# A nanobody against a C2 domain-containing protein from Diversisporales

The starting design was a 115-residue nanobody that lay across the strands and neighboring loops of its target, a C2 domain-containing protein from Diversisporales, of which the sequence shown may be one domain. None of these binders was made or assayed, and all structures and binding effects are predictions.

Target: MTRGILSVHVVEGKNLRDLDDVGQGDPYCEVWIDSPKHKSHTDARNGTTTPVWDKMFHYNVNGQPELHIRIMDDDVFTDEVVGCATIPLDYVYKHNYKDFWVDLPDHRGRNNGKIHLVLEFNPKH

Starting design: QVQLQESGGGLVQPGGSLRLSCAASGSISRFAFMGWYRQPPGKQREWVATIYDDGTTDYADSVKGRFAISRDNAKNTVYLQMNDLKPEDTAVYYCNALWGSEFSWGQGTQVTVSS

The two are predicted to dock like this:
């Protein structure tokens, strides 16, 4: 069993899809491992397709198979999903570290940019 | 790549109901989303419904209030409950899923709504 602390650094986004014809959205990230009822989230970044969130989250893990990521556009009326991904954790459990960009397709297969994640696994004992 | 297999299509009268199933070869809890598309005769494939990994759903305007998407993670299956069916709902219905950054598609199941 892989038991320890998973650190998730949500660094930045790049070329995030603008959901309006003109202007830029207010993107934020949602992150969770066990249950979508206990999502972590970044602050929104106003009016940009290249946000820098620079936010760190820590999770107690015991072999959970994946990390869930969703990028939302913070809107006055209704927040919209920009894109989402699931990240298998088997690599970071084995290698303790992963620094990578994640593509973010939406449900319609549209180009939605990518986000920069840094994962670190610190095994217990 | 995950494999998807649709079932539950058939011939139904207007106003009737059908439930489509999409069985996955792997755990659907790992998908970012799963969904349904349809291709009416002589037309392009169009989006119908999506269920995300947090259980939230979204629907095309033409099916809101009549169709419901759901999932059963224990059975690795996504469902599309179709009620109050109309002749314009006649199509081949396709399931899809996003695993990591990779789309997978099923082979399709025919739904025909005719008196």
């Amino acid at each position: 069993m892989t038991r320890g602390i998973l650190s998730v650094h949500v660094v930045e986004g790049k070329n995030l899809r603008d959901l309006d014809d003109v202007g830029q959205g207010d993107p934020y990230c949602e992150v969770w491992i066990d249950s979508p009822k206990h999502k972590s989230h970044t602050d929104a970044r106003n009016g940009t397709t290249t946000p820098v969130w620079d936010k760190m989250f820590h999770y107690n893990v015991n072999g959970q198979p994946e990390l869930h990521i969703r990028i939302m556009d913070d809107d006055v009326f209704t927040d919209e999903v920009v894109g989402c991904a699931t990240i298998p954790l088997d690599y970071v459990y084995k290698h303790n570290y992963k620094d990578f960009w994640v593509d973010l397709p939406d449900h319609r297969g549209r180009n939605n940019g990518k986000i920069h994640l840094v994962l670190e696994f610190n095994p217990k004992h | 790549q995950v494999q998807l297999q649709e079932s539950g299509g058939g011939l139904v009268q207007p106003g009737g109901s059908l439930r489509l199933s999409c069985a996955a070869s792997g755990s659907i809890s790992r998908f970012a989303f799963m969904g349904w598309y349809r291709q009416p005769p002589g037309k392009q494939r169009e989006w119908v419904a999506t269920i995300y990994d947090d259980g939230t759903t979204d629907y095309a305007d033409s099916v809101k209030g009549r169709f419901a998407i759901s999932r059963d993670n224990a059975k690795n299956t996504v469902y599309l409950q179709m009620n109050d069916l109309k002749p314009e709902d006649t199509a081949v219905y396709y399931c899809n899923a996003l695993w990591g950054s990779e789309f997978s598609w099923g082979q399709g199941t025919q739904v025909t709504v005719s008196s």

Numbering runs sequentially along each chain, without an antibody scheme. The binder's Phe33 and Tyr52 rested against target Cys84 and reached His107, in a loop also met by the binder's framework and CDR3. Binder Arg30 formed a salt bridge with target Glu66, and binder Asp54 paired with target Lys39 and Arg70.

## 1. Positions 29 and 52

Ser29 to Leu with Tyr52 to Trp was disfavored by the calculation. In CDR1, Ser29 had only grazed target Glu66 and His68, while Tyr52 in CDR2 had lain against target Val81 and Cys84 and hydrogen-bonded to His107. Both replacements were bulkier, but the mutant had no reliable pose to show whether crowding mattered.

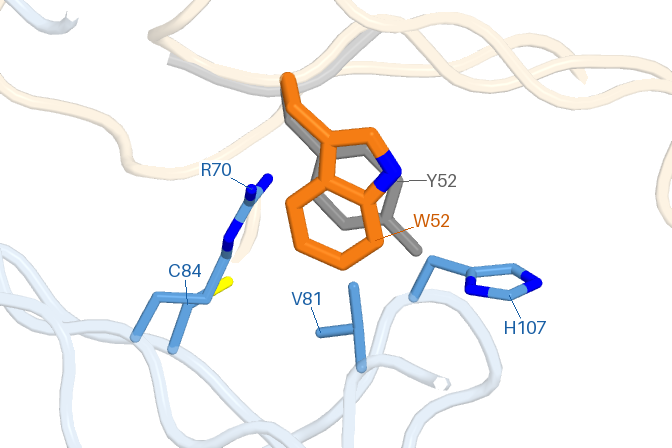
Tyr52 to Trp, laid onto the earlier pose near target Arg70, Val81, Cys84 and His107, with the old side chain gray, the new one orange and target residues blue. The close-ups each come from a single predicted structure, whose polar contacts are dashed; the discussion ignores those that don't recur across predictions.

## 2. Positions 30 and 96

The calculation disfavored Arg30 to Thr with Asn96 to Gly. Threonine could not reproduce the salt bridge to target Glu66, a plausible cost. Asn96 in CDR3 had only brushed target His107, though glycine might have loosened the loop. The mutant's placement was uncertain.

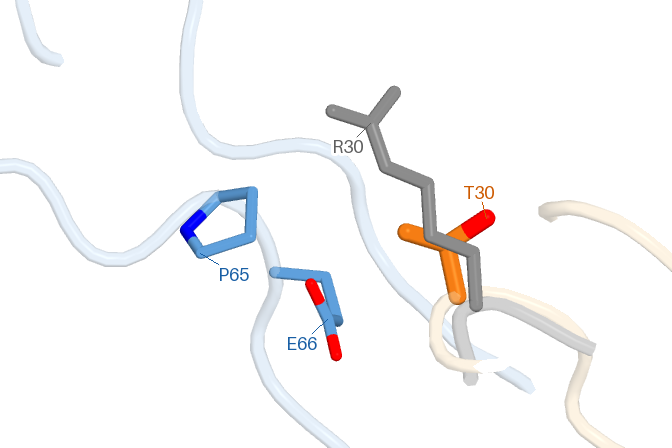
Arg30 to Thr, near target Pro65 and Glu66.

## 3. Positions 29, 101 and 103

Ser29 to Thr, Ser101 to Gly and Phe103 to Gly were together disfavored. The serines had made little contact, but the binder's Phe103 had leaned on target Pro105 and Gly109. Losing that ring or making CDR3 more flexible may have hurt; no dependable pose emerged.

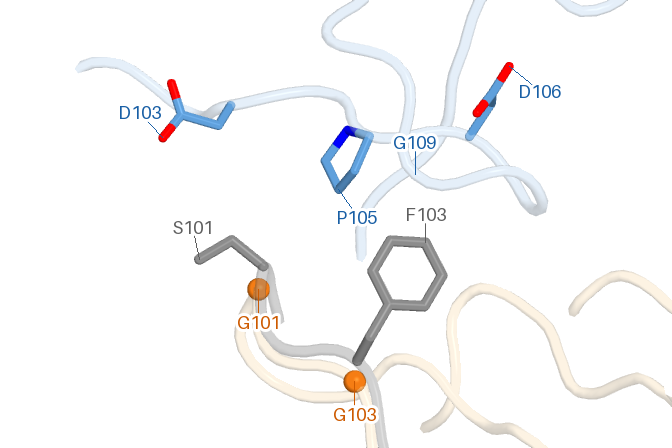
Phe103 to Gly and Ser101 to Gly, near target Asp103, Pro105 and Gly109.

## 4. Positions 100 and 103

Gly100 to Ala with Phe103 to Ser left the calculation about indifferent. Alanine reached target Pro88, while serine gave up the ring's contacts with target Pro105 and Gly109. A gain may have offset a loss, or neither mattered much. The starting design remained the working design.

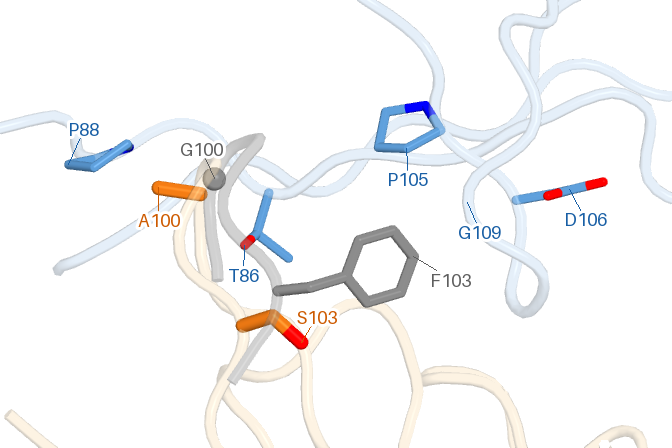
Gly100 to Ala and Phe103 to Ser, near target Thr86, Pro88, Pro105 and Gly109.

## 5. Positions 52, 56 and 101

Tyr52 to Phe, Thr56 to Arg and Ser101 to Thr were favored by the calculation, and this mutant became the working design. Phenylalanine kept target Val81 and Cys84 and packed against His107 instead of hydrogen-bonding to it. Binder Asp58 gained a hydrogen bond to that histidine, and binder Tyr37 one to the target's Gly109 backbone, although binder Arg30 lost its backbone bond to target Thr86.

Arg56 traded a hydrogen bond with target Arg70 for a nearby like charge, which hardly explains a gain, and Thr101 touched the target only lightly. No single edit could be credited.

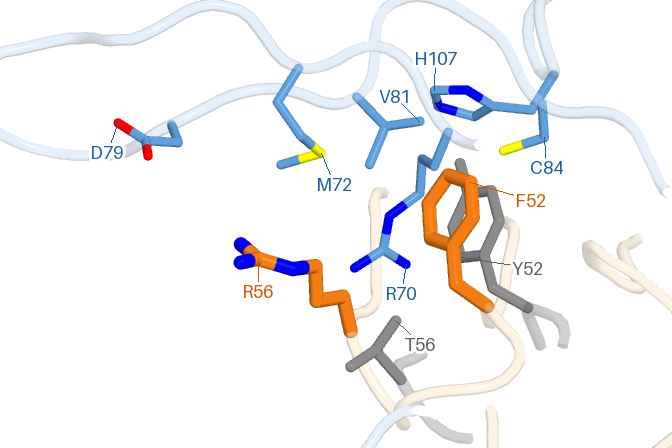
Tyr52 to Phe and Thr56 to Arg, near target Arg70, Asp79, Val81, Cys84 and His107.

## 6. Positions 53 and 100

The calculation favored Asp53 to Ala with Gly100 to Leu, and both were carried forward. Alanine in CDR2 merely skimmed target Trp32, where aspartate had packed. Leucine replaced glycine's backbone hydrogen bond to target Thr86 with packing against Thr86 and Pro88. Covering that strand surface with a nonpolar side chain may have helped, as may removing a charge beside the tryptophan.

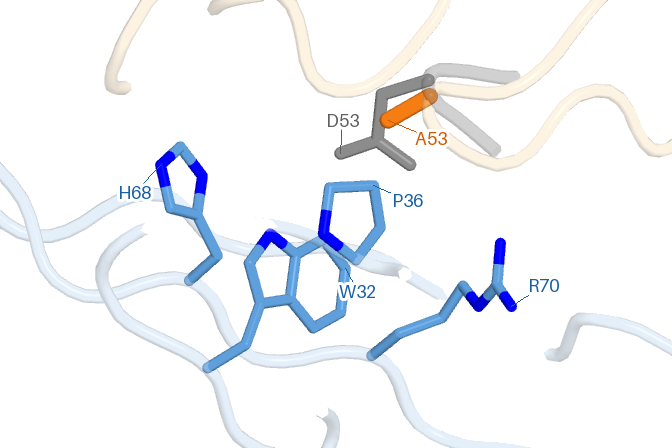
Asp53 to Ala, near target Trp32, Pro36, His68 and Arg70.

## 7. Positions 30, 33 and 52

Arg30 to Gln, Phe33 to Trp and Phe52 to Glu made a strongly disfavored mutant, with no trustworthy pose. The edits removed the charge paired with target Glu66, enlarged the ring at Cys84 and His107, and put a carboxylate where a ring had met nonpolar Val81. Any could have been costly.

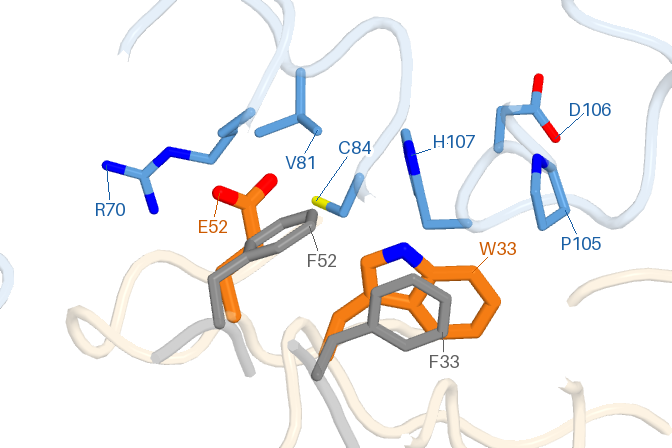
Phe33 to Trp and Phe52 to Glu, near target Val81, Cys84 and His107.

## 8. Positions 33 and 52

Phe33 to Leu with Phe52 to Tyr was heavily disfavored by the calculation. Leucine still reached target Cys84 and His107, but tyrosine no longer packed against the histidine, and binder Asp58 lost its hydrogen bond there. Binder Leu100 also left target Thr86. A looser hold on His107 may have contributed, though the changes seem modest for so large a penalty.

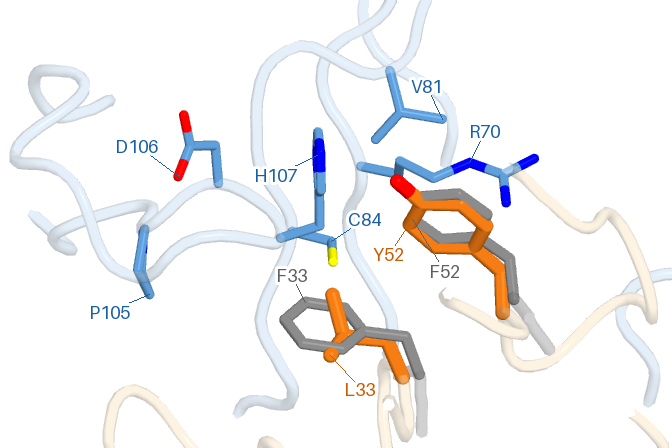
Phe52 to Tyr and Phe33 to Leu, near target Val81, Cys84 and His107.

## 9. Positions 52, 58 and 98

The calculation strongly disfavored Phe52 to Val, Asp58 to Ser and Leu98 to Trp in combination. The first two shortened side chains that had met target His107, and the third added bulk at target Pro105. Gaps and crowding were both possible, but the pose was unresolved.

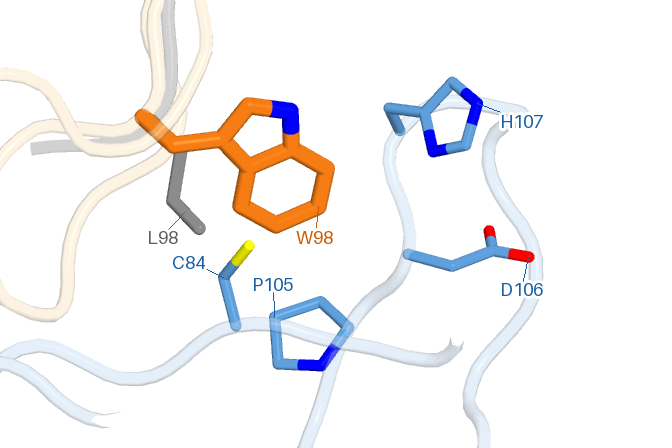
Leu98 to Trp, laid onto the earlier pose near target Cys84, Pro105, Asp106 and His107.

## 10. Positions 50 and 52

Thr50 to Leu with Phe52 to Met was also sharply disfavored. Both CDR2 residues had bordered target His107. Leucine may have needed too much room, and flexible methionine lacks a flat aromatic face. The mutant could not be placed with confidence.

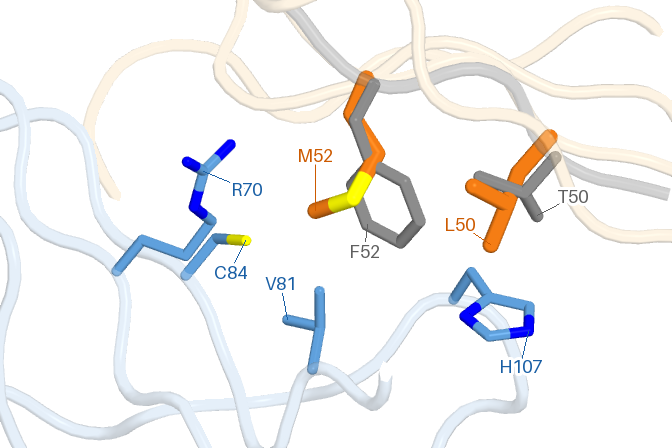
Phe52 to Met and Thr50 to Leu, near target Val81, Cys84 and His107.

## 11. Position 50

Thr50 to Ser was favored by the calculation and entered the working design. Serine kept the contact with target His107 while shedding a methyl group. The unchanged contacts did not explain the gain, but a tight space beside the histidine would fit both this result and the disfavored mutant carrying Leu50.

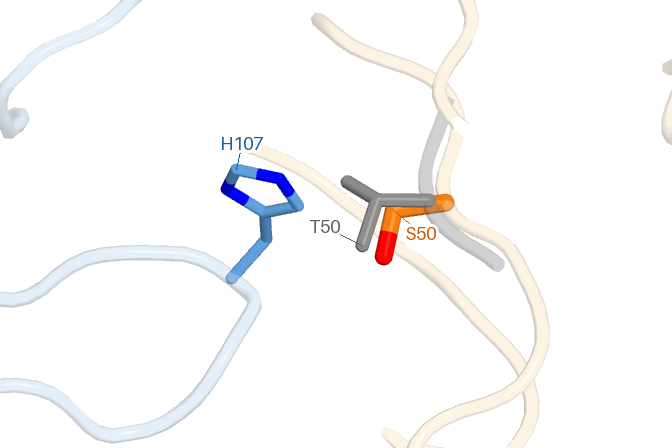
Thr50 to Ser, beside target His107.

## 12. Positions 33, 54 and 100

Phe33 to Arg, Asp54 to Trp and Leu100 to Gly were strongly disfavored as a set, and no reliable pose was found. The edits brought charge to the packing site at target Cys84, removed the partner of target Lys39 and Arg70, and took away the side chain covering target Thr86 and Pro88.

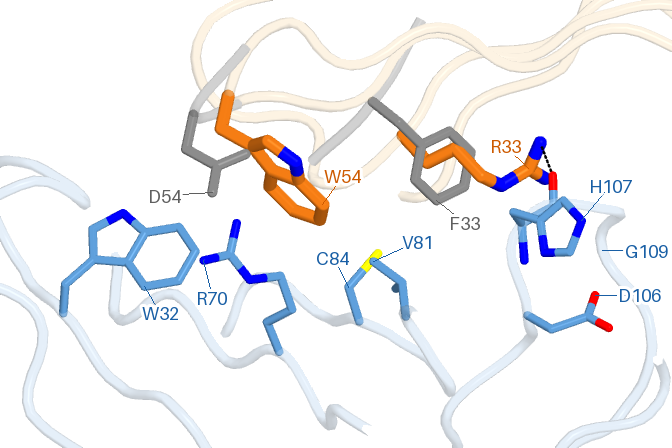
Asp54 to Trp and Phe33 to Arg, near target Trp32, Arg70, Cys84 and His107.

## 13. Position 100

Made alone, Leu100 to Gly was disfavored by the calculation. Glycine lost target Pro88 and scarcely reached Thr86, and binder Trp99 came away from target Glu66. Leucine thus contributed to the predicted binding, probably by covering the strand and steadying its neighbor. The penalty was smaller than in mutant 12, implicating that mutant's other edits too.

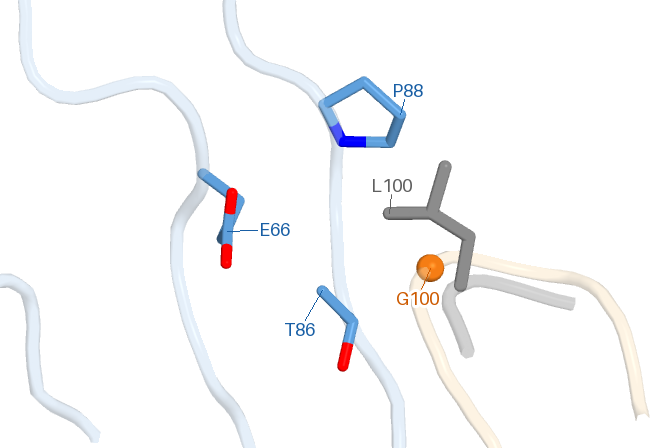
Leu100 to Gly, near target Glu66, Thr86 and Pro88.

## 14. Position 99

Trp99 to Tyr was neither favored nor disfavored to any clear degree, and was not kept. Tyrosine preserved the packing against target Glu66 and added a hydrogen bond, while binder Leu100 also reached that glutamate. The new bond may simply have replaced one to water.

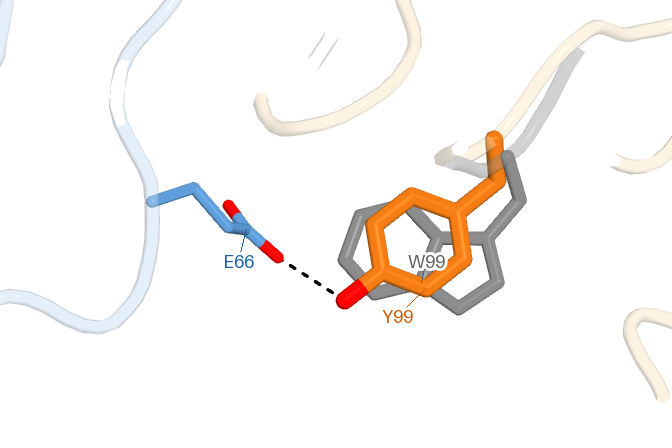
Trp99 to Tyr, beside target Glu66.

## 15. Position 52

The calculation strongly disfavored Phe52 to Ser, and gave no credible pose. A small polar side chain presumably could not fill the space among target Val81, Cys84 and His107. This single edit suggested that losing the ring had also hurt the mutants carrying Glu, Val or Met here.

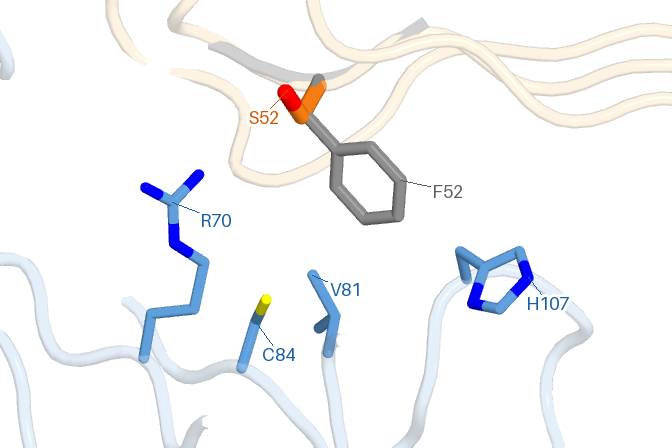
Phe52 to Ser, near target Arg70, Val81, Cys84 and His107.

## 16. Position 33

Phe33 to Tyr was disfavored. Tyrosine kept target Cys84 and His107 and hydrogen-bonded to the backbone of Pro105, Asp106 and His107, while binder Asp58 gained a salt bridge with target Arg108. However, binder Ala32 left target Cys84, and binder Trp99 left target Glu66. Accommodating the hydroxyl may have shifted the binder, costing more in packing than the polar contacts returned.

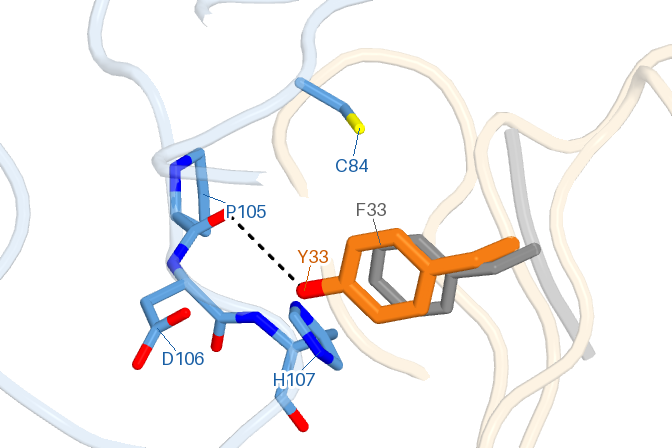
Phe33 to Tyr, near target Cys84, Pro105, Asp106 and His107.

## 17. Positions 33, 52 and 100

Phe33 to His, Phe52 to Ile and Leu100 to Asn were heavily disfavored by the calculation. Both phenyl rings at target Cys84 and His107 were replaced, and a polar amide took the place of the leucine at target Pro88. Poorer nonpolar packing was a likely cause, though the pose was uncertain.

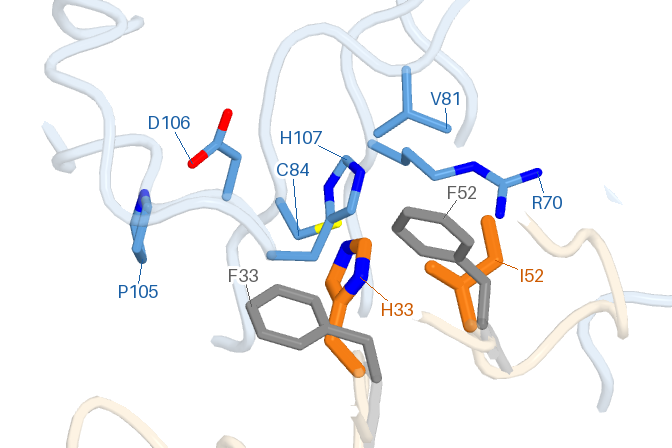
Phe33 to His and Phe52 to Ile, laid onto the earlier pose near target Val81, Cys84 and His107.

## 18. Positions 33 and 52

With Phe33 to Ile and Phe52 to Ile, the calculation strongly disfavored the mutant, and settled on no convincing pose. Both positions stayed nonpolar, which suggested that the surface around target Cys84 and His107 also required the reach or flat shape of a ring.

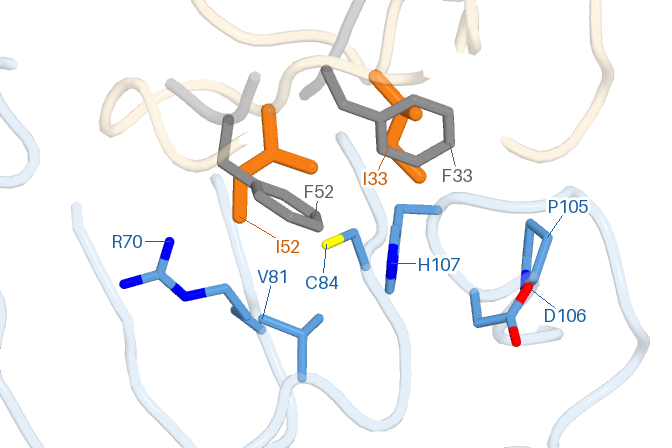
Phe33 to Ile and Phe52 to Ile, near target Val81, Cys84 and His107.

## 19. Positions 33 and 54

Phe33 to Asn with Asp54 to Gly was strongly disfavored and could not be reliably positioned. Asparagine offered little nonpolar surface to target Cys84 and His107, and glycine could not pair with target Lys39 or Arg70. The two losses could not be separated.

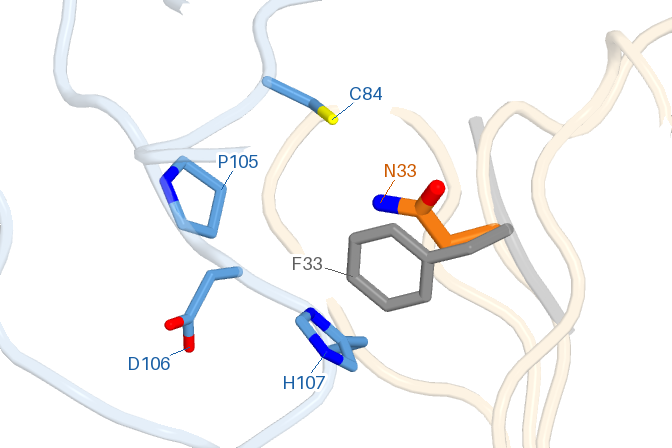
Phe33 to Asn, laid onto the earlier pose near target Cys84, Pro105, Asp106 and His107.

## The final design and what the target wants

The best design was mutant 11, carrying Ser50, Phe52, Ala53, Arg56, Leu100 and Thr101. The calculation strongly favored it over the start, with moderate confidence in its interface.

Final design: QVQLQESGGGLVQPGGSLRLSCAASGSISRFAFMGWYRQPPGKQREWVASIFADGRTDYADSVKGRFAISRDNAKNTVYLQMNDLKPEDTAVYYCNALWLTEFSWGQGTQVTVSS

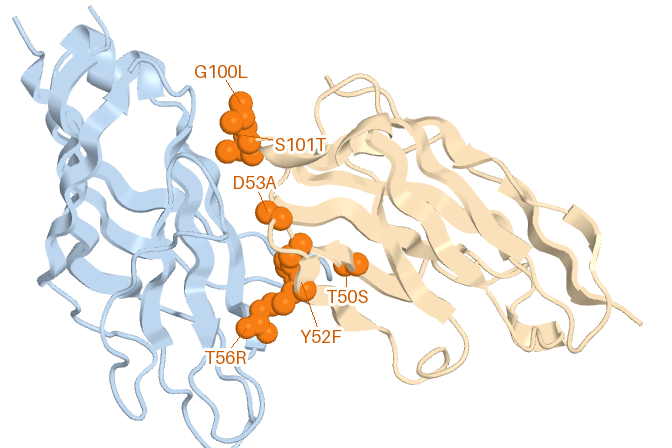
The whole final complex, with the target pale blue, the binder pale orange and side chains that differ from the start as orange spheres.

The predictions favored phenylalanines at binder positions 33 and 52, meeting target Cys84 and His107, with position 52 also covering Val81. Serine was preferred to threonine at binder position 50, beside the same histidine, and leucine to glycine at position 100, over target Thr86 and Pro88. Either tryptophan or tyrosine served at binder position 99.

The favored designs also kept binder Arg30 opposite target Glu66, Asp54 opposite target Lys39 and Arg70, and Asp58 at target His107, although none of these was edited alone. Above all, the predictions argued against replacing the two central rings with smaller or more polar side chains, and against adding hydrogen bonds at the expense of packing.